# Fitting a minibinder to trafficking protein particle complex subunit 3

How can a small protein cover exposed hydrophobic side chains while satisfying the polar and charged groups among them? This site on mouse trafficking protein particle complex subunit 3 poses that problem across several helices and an adjoining loop.

Target sequence: MSRQANRGTESKKMSSELFTLTYGALVTQLCKDYENDEDVNKQLDRMGYNIGVRLIEDFLARSNVGRCHDFRETADVIAKVAFKMYLGITPSITNWSPAGDEFSLILENNPLVDFVELPDNHSALIYSNLLCGVLRGALEMVQMAVEAKFVQDTLKGDGVTEIRMRFIRRIEDNLPAGEE

Starting binder, 93 residues: NEEVRRRHRRIVTRALREIDPDITDEELQELFDRTWILVDAYVTDLAGHDSDRDYDQLLDLLARAYSILARYLGSSDAKREYRRFLRREKRAG

A model of the two together, with the target as the first chain:
Amino acid sequence: MSRQANRGTESKKMSSELFTLTYGALVTQLCKDYENDEDVNKQLDRMGYNIGVRLIEDFLARSNVGRCHDFRETADVIAKVAFKMYLGITPSITNWSPAGDEFSLILENNPLVDFVELPDNHSALIYSNLLCGVLRGALEMVQMAVEAKFVQDTLKGDGVTEIRMRFIRRIEDNLPAGEE
Amino acid sequence: NEEVRRRHRRIVTRALREIDPDITDEELQELFDRTWILVDAYVTDLAGHDSDRDYDQLLDLLARAYSILARYLGSSDAKREYRRFLRREKRAG
């Protein structure tokens, strides 16, 4: 095998494939741990949350992203910087609610599902649900309480994979005595 | 768990050197670090689901999944074999 000048590029492709296979093994193990898909979904969300809480520090250090002032700016950072940095994709942002408190991330390509088909007995499984947990945990650490959930999934036969994001509230980490 | 981390690193290293014998220690460390994020989250989630038997099962699944990648190098055959592997493991329970 001849050596390539782009060793770093090949390493990143291999990193993506290895990560995806590791995730598949994780989901398989969780399906052995729990009797039903709903419990697996909950566990994926919880593990994702714990990852997100820890991941935000690495993200801020590596991305040089400054403070986001509102939910629209936050959506851009998620889609254009965070997803790119960790999954190598850039989801589209669509379907802003009139109040500006909900939007959709459209994943035309979800690398986590490249090597998987859902068996018939796992029709309720939200295979990539870890991602929703990561988003929730990371945003909580920057004082944004959000909901994230899959509303379309190509593994279930939908045309695209869609995560719906909803802003719930700003989390205050300094609560003045008696002012509220 | 330091023992699980050491075993995971060994499994990743074996697979990656089979795929790319020229891989550097720096590349290996980066690839290991990314996959360890997932395994660490599983191992450190103590809410009533922690056992040595579950860790051994996960490491065995990882070793077998990485062996598929090493053998087939991301071909369409690899995707089919990986899907078959995951489906079989879920049925076996």

All structures and binding changes are computed, reflecting a model's assessment of each interface rather than measurements. Each variant edits the working design, the best binder so far, and replaces it only by improving on it. Edited residues always belong to the binder.

## Y66L+R83I+R87I

Problem: Y66 hydrogen-bonds to target T22, R83 to target D114's backbone, and R87 pairs with target E117. Is Y66L+R83I+R87I an upgrade over the start?

Solution: No, it's a large predicted downgrade. L66 keeps target L18, while the isoleucines meet target V116 and P119. All three polar links disappear, and nonpolar contact apparently cannot repay their combined loss.

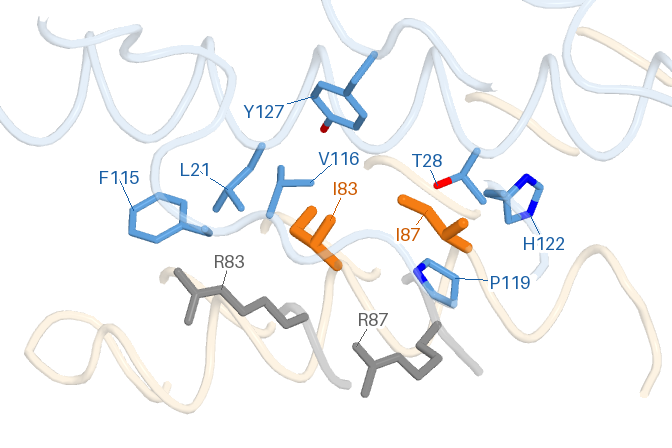
R83I+R87I near target V116 and P119, with old side chains gray, new ones orange and target residues blue. In every panel, a dashed line is a polar contact in that particular model; the text counts only contacts that most of the models share.

## R34Q+L61K+L69V

Problem: R34 hydrogen-bonds to target S15 and Y86, L61 touches target K32, and L69 target L18. What's the verdict on R34Q+L61K+L69V?

Solution: Unfavourable, with much weaker predicted binding. Q34 keeps only the S15 bond, V69 leaves target L18, and K61 sits near target K32. Repulsion between the lysines may contribute.

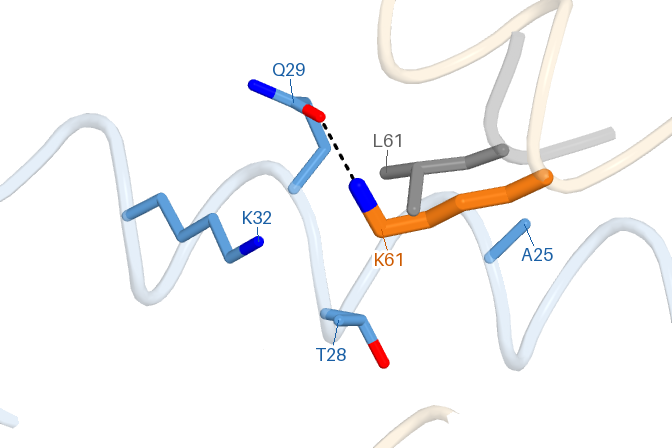
L61K beside target Q29 and K32.

## R34H+Y66Q+Y82F

Problem: R34 and Y82 hydrogen-bond to the target backbone at Y86 and L21, and Y66 to target T22. Explain whether R34H+Y66Q+Y82F gains or loses affinity.

Solution: It loses considerable predicted affinity. Q66 preserves the T22 bond, but H34 and F82 lose their backbone bonds. No single edit can be blamed.

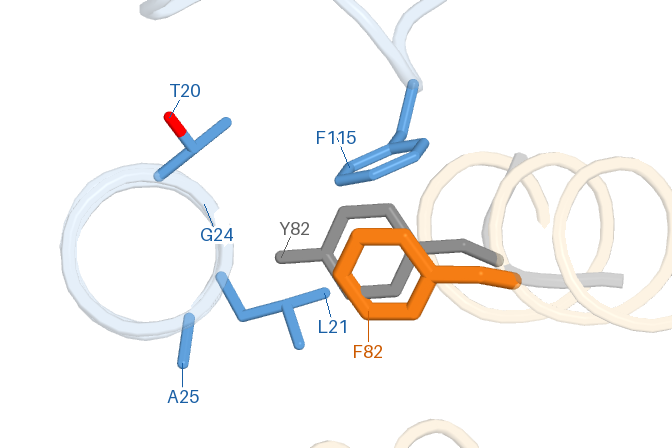
Y82F beside target L21 and F115.

## R34I+T44Y+R83F

Problem: R34 hydrogen-bonds to target S15 and Y86, R83 to target D114, and T44 grazes target R54. What verdict would you give R34I+T44Y+R83F?

Solution: Unfavourable; predicted binding drops sharply. I34, Y44 and F83 meet target F19, N50 and L21 respectively. Losing both arginines' hydrogen bonds together may outweigh that packing.

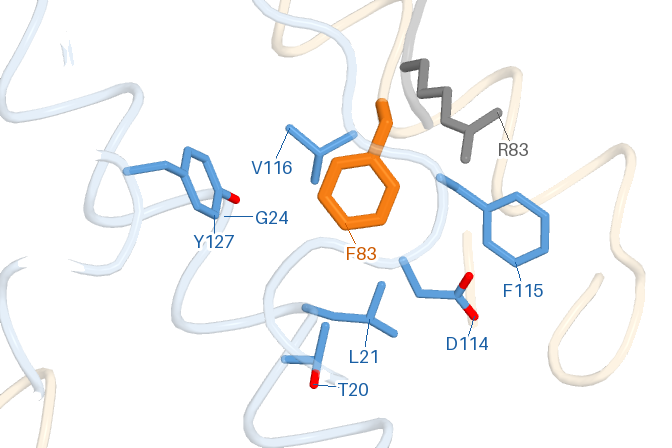
R83F near target L21, F115 and V116.

## A47W+L86N

Problem: Loop residue A47 has no stable partner, and L86 in helix 4 rests on target G24. Would A47W+L86N leave the design binding any differently?

Solution: Yes, more strongly by prediction, and it becomes the working design. W47 lies against target R46, while N86 lightly brushes target G24 and the loop around F115. Asparagine may suit the backbone groups there, though neither edit is isolated.

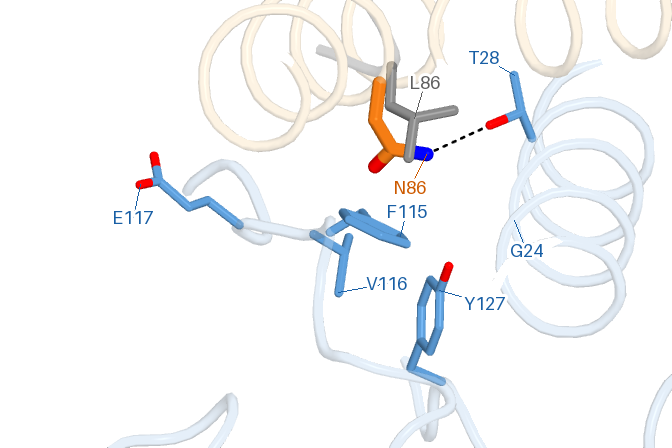
L86N among target G24, T28 and F115.

## L38F+W47H

Problem: L38 in helix 2 nestles among target F19, T22, Y23 and L26, and W47 touches target R46. Is L38F+W47H an upgrade over the working design?

Solution: No, it's a steep predicted downgrade. F38 keeps the same neighbours, H47 hardly reaches R46, and salt bridges to target R7 vanish. Phenylalanine may be too bulky, unsettling the binder's seating.

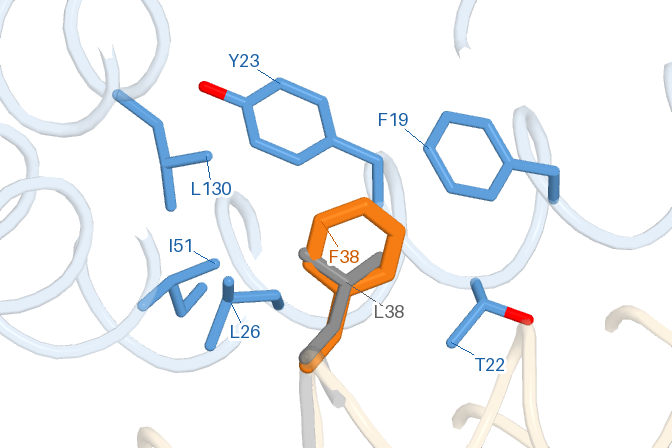
L38F among target F19, T22, Y23 and L26.

## E27Y+R83V+A92T

Problem: E27 pairs with target R7, R83 contacts target D114 through V116, and A92 skims target K32. What's the verdict on E27Y+R83V+A92T?

Solution: Neutral. Predicted binding is about unchanged. Y27 hydrogen-bonds to target S11's backbone, while V83 and T92 make no lasting contact. The lost interactions seem dispensable or compensated.

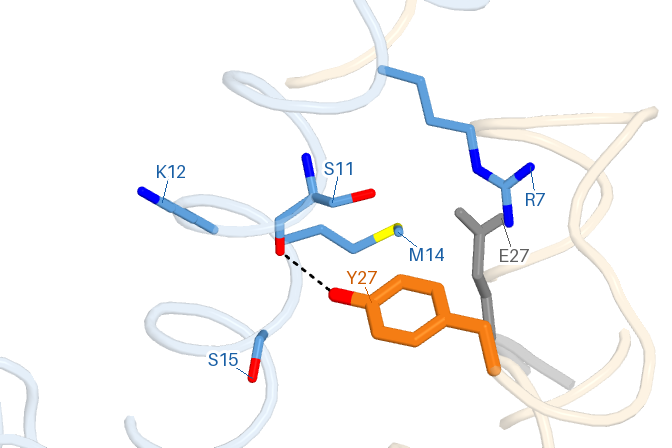
E27Y near target R7 and S11.

## Y42I+W47V+K90H

Problem: Y42 hydrogen-bonds to target D33, W47 touches target R46, and K90 spans target T28 and P119. Explain whether Y42I+W47V+K90H gains or loses affinity.

Solution: Predicted affinity falls heavily. H90 keeps both partners and I42 still meets target L26 and L30, but V47 disengages. Losing tyrosine's ring and its D33 bond is a plausible cause.

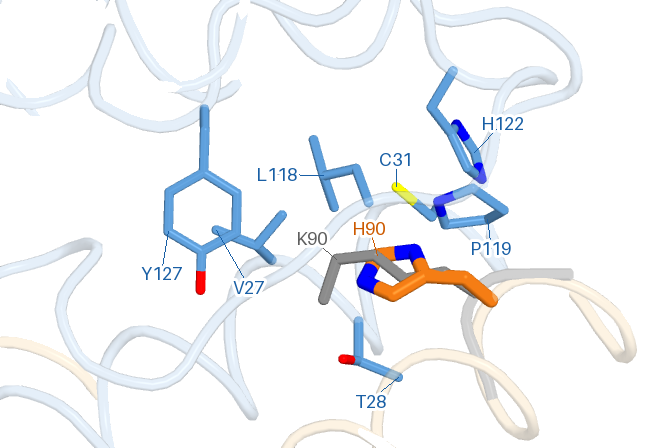
K90H near target T28, P119 and H122.

## L62I+L73Y+Y82L

Problem: L62 touches target T22 and A25, loop residue L73 grazes target K13, and Y82 meets target L21 and F115. What verdict would you give L62I+L73Y+Y82L?

Solution: Favourable; predicted binding goes up, and all three edits carry forward. I62 and L82 keep those partners, while Y73 hydrogen-bonds to target E17. That bond may help, as may subtler repacking.

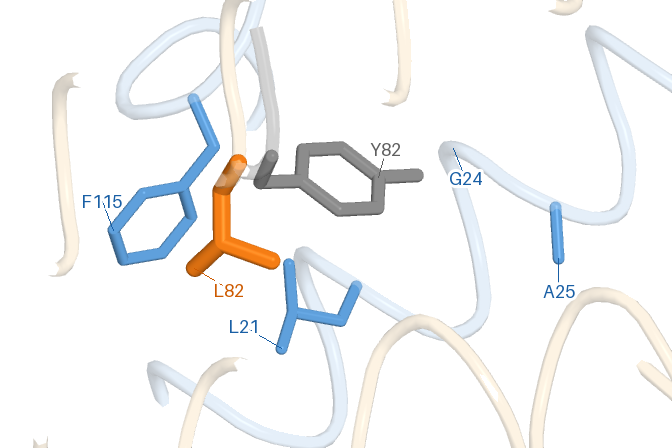
Y82L beside target L21 and F115.

## I37Y+Y66L

Problem: I37 touches target I51, while Y66 covers target L18 and L21 and hydrogen-bonds to T22. Would I37Y+Y66L bind any differently?

Solution: No, essentially no differently in the prediction. Y37 extends to target R54 and L55, and L66 keeps the packing without the bond. That bond appears modest in value or offset by Y37.

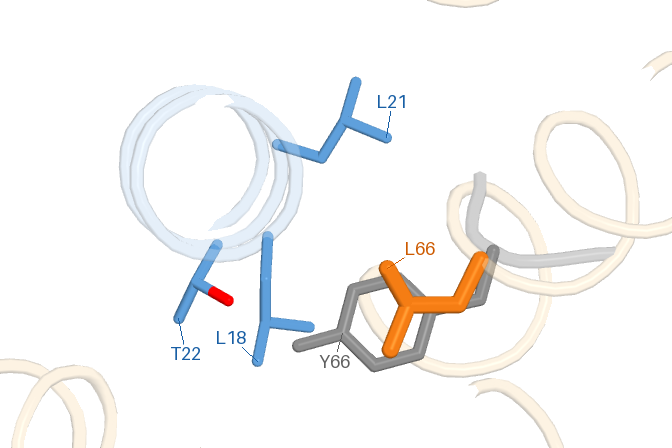
Y66L beside target L18, L21 and T22.

## W47D+Y73T

Problem: W47 leans on target R46, and Y73 hydrogen-bonds to target E17. Is W47D+Y73T an upgrade?

Solution: No, it's a predicted sideways move. Neither new residue holds onto the target, suggesting that neither loop contact is essential and that Y73 alone may not explain the earlier gain.

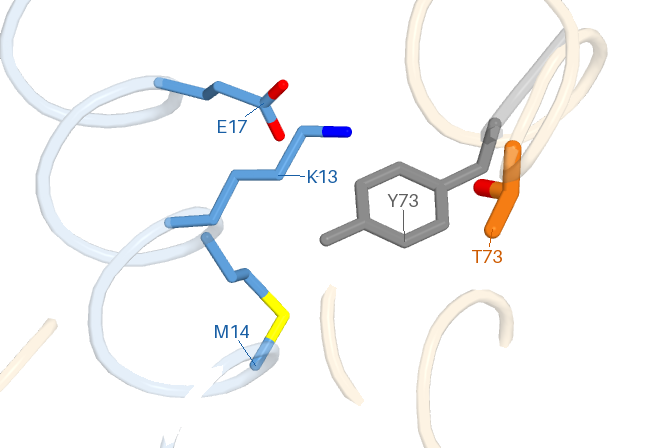
Y73T near target K13, M14 and E17.

## W47A+K90L+G93N

Problem: W47 touches target R46, K90 hydrogen-bonds to target G24 and T28, and terminal G93 skims target C31 and K32. What's the verdict on W47A+K90L+G93N?

Solution: Favourable: predicted binding improves, giving a new working design. The restored A47 only brushes R46, L90 fits against target T28 and P119, and N93 settles on C31 and K32. Added terminal packing and no charge to desolvate at position 90 may both help.

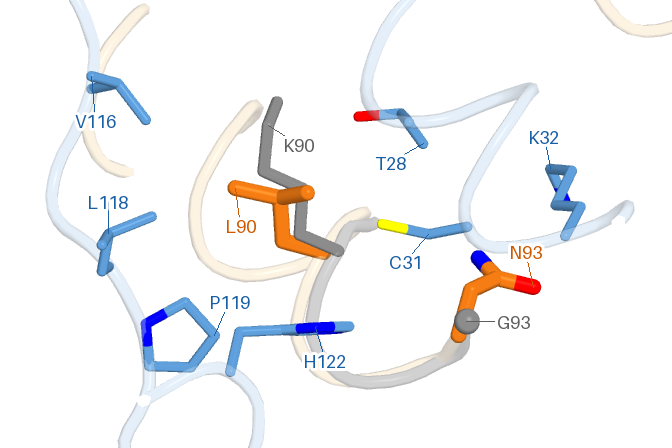
K90L+G93N near target T28, C31, K32 and P119.

## D22W+D40E+N93E

Problem: D22 grazes target R7, D40 pairs with target R54, and N93 touches target C31 and K32. Explain whether D22W+D40E+N93E gains or loses affinity.

Solution: Neither; predicted affinity is roughly conserved. W22's backbone bonds to R7 and E93 forms a salt bridge with K32, but E40 loses the bridge to R54. These changes may cancel.

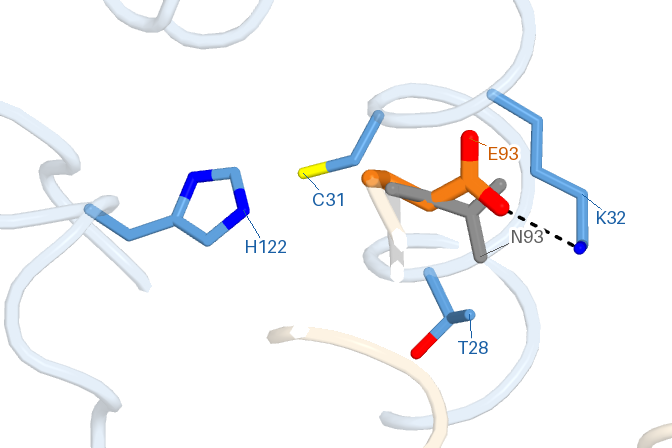
N93E beside target C31 and K32.

## L16F+L31V+R34W

Problem: L16 and L31 touch target L18, and R34 hydrogen-bonds to target S15 and Y86. What verdict would you give L16F+L31V+R34W?

Solution: Neutral; predicted binding is flat. F16 adds target M14, V31 keeps its neighbours, and W34 lies against target F19 and Y86. Added packing may substitute for arginine's bonds.

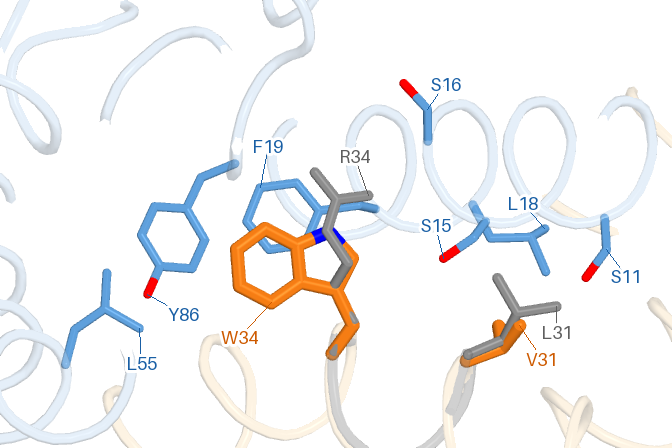
L31V+R34W near target S15, L18, F19 and Y86.

## L58S+Y66I+Y73W

Problem: L58 touches target A25 and Q29, Y66 contacts target L18, L21 and T22, and Y73 bonds to target E17. Would L58S+Y66I+Y73W bind any differently?

Solution: Yes, more weakly as modelled. S58 loses A25, I66 retains only L18, and W73 rests on target K13 and M14 without the E17 bond. Thinner packing along binder helix 3 is a likely reason.

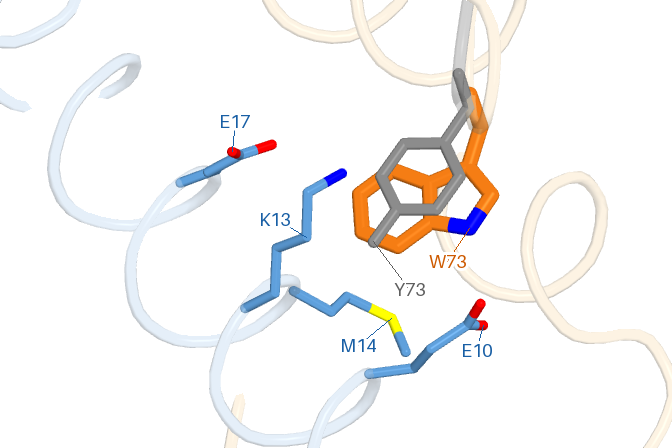
Y73W near target K13, M14 and E17.

## L16F+Y42W+K79R

Problem: L16 touches target L18, Y42 hydrogen-bonds to target D33, and K79 rests on target F115. Is L16F+Y42W+K79R an upgrade?

Solution: No, predicted binding moves sideways. F16 adds target M14, R79 bonds to target D114's backbone, and W42 keeps the D33 bond. Tryptophan probably serves because it too is an aromatic hydrogen-bond donor.

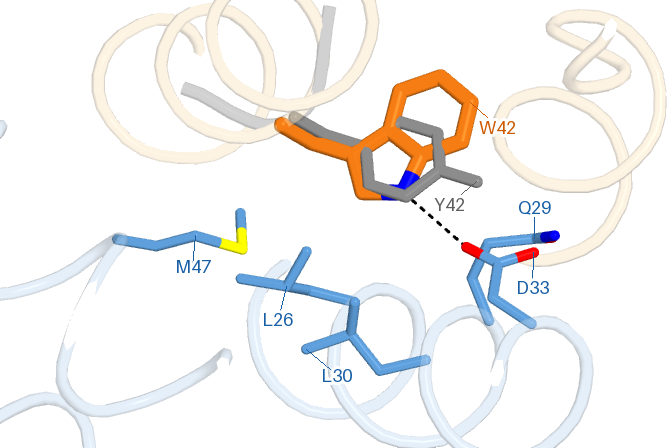
Y42W among target L26, Q29, D33 and M47.

## R34I+E89T+N93Y

Problem: R34 hydrogen-bonds to target S15 and Y86, E89 skims target T28, and N93 touches target C31 and K32. What's the verdict on R34I+E89T+N93Y?

Solution: Neutral, with predicted binding about the same. I34 meets target M1 and F19, T89 stays peripheral, and Y93 adds target T28. Arginine at position 34 appears replaceable in this setting.

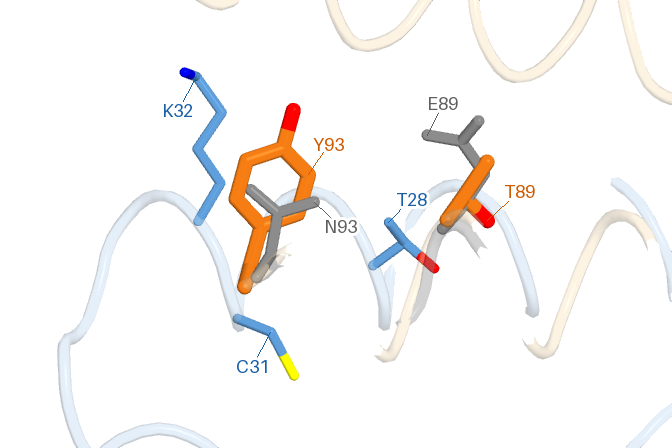
E89T+N93Y near target T28, C31 and K32.

## The resulting design

The best design comes from the W47A+K90L+G93N variant and is predicted to bind far better than the start. Its net edits are L62I+L73Y+Y82L+L86N+K90L+G93N.

Final sequence: NEEVRRRHRRIVTRALREIDPDITDEELQELFDRTWILVDAYVTDLAGHDSDRDYDQLLDLIARAYSILARYYGSSDAKRELRRFNRRELRAN

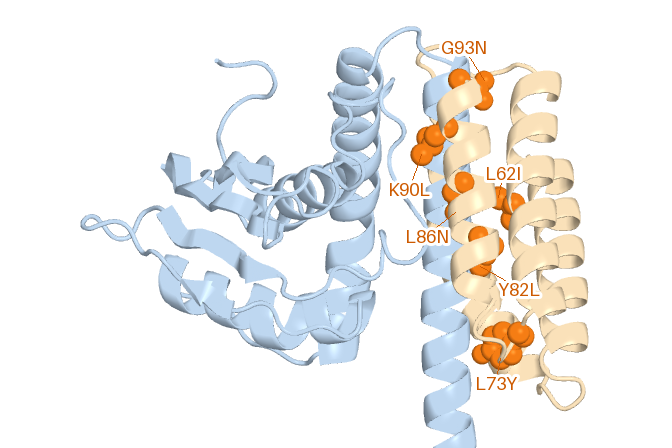
The final complex, with the target pale blue, the binder pale orange and side chains that differ from the start as orange spheres.

## What this target wants

The predictions favour a close-fitting, largely hydrophobic surface along the target helix from L18 to L30. In the binder, that means leucine at 38, 58 and 61, aliphatic residues at 62 and 82, and tyrosine or perhaps leucine at 66. Position 42 appears to need an aromatic donor for target D33.

Near the target's F115 to H122 loop and C31, they favour uncharged binder residues: asparagine at 86, which in the final model bonds to target F115's backbone, leucine at 90 and asparagine at 93, though that terminal position tolerates alternatives. Binder positions 47 and 73 also look permissive, while changes at 34 and 83 are tolerated only in some combinations.

The predictions argue against extra bulk at 38, lysine at 61 beside target K32, thinning helix 3's packing, and removing the polar contacts of 34 or 66 together with those of helix 4. Because every variant combines edits, these preferences remain inferences.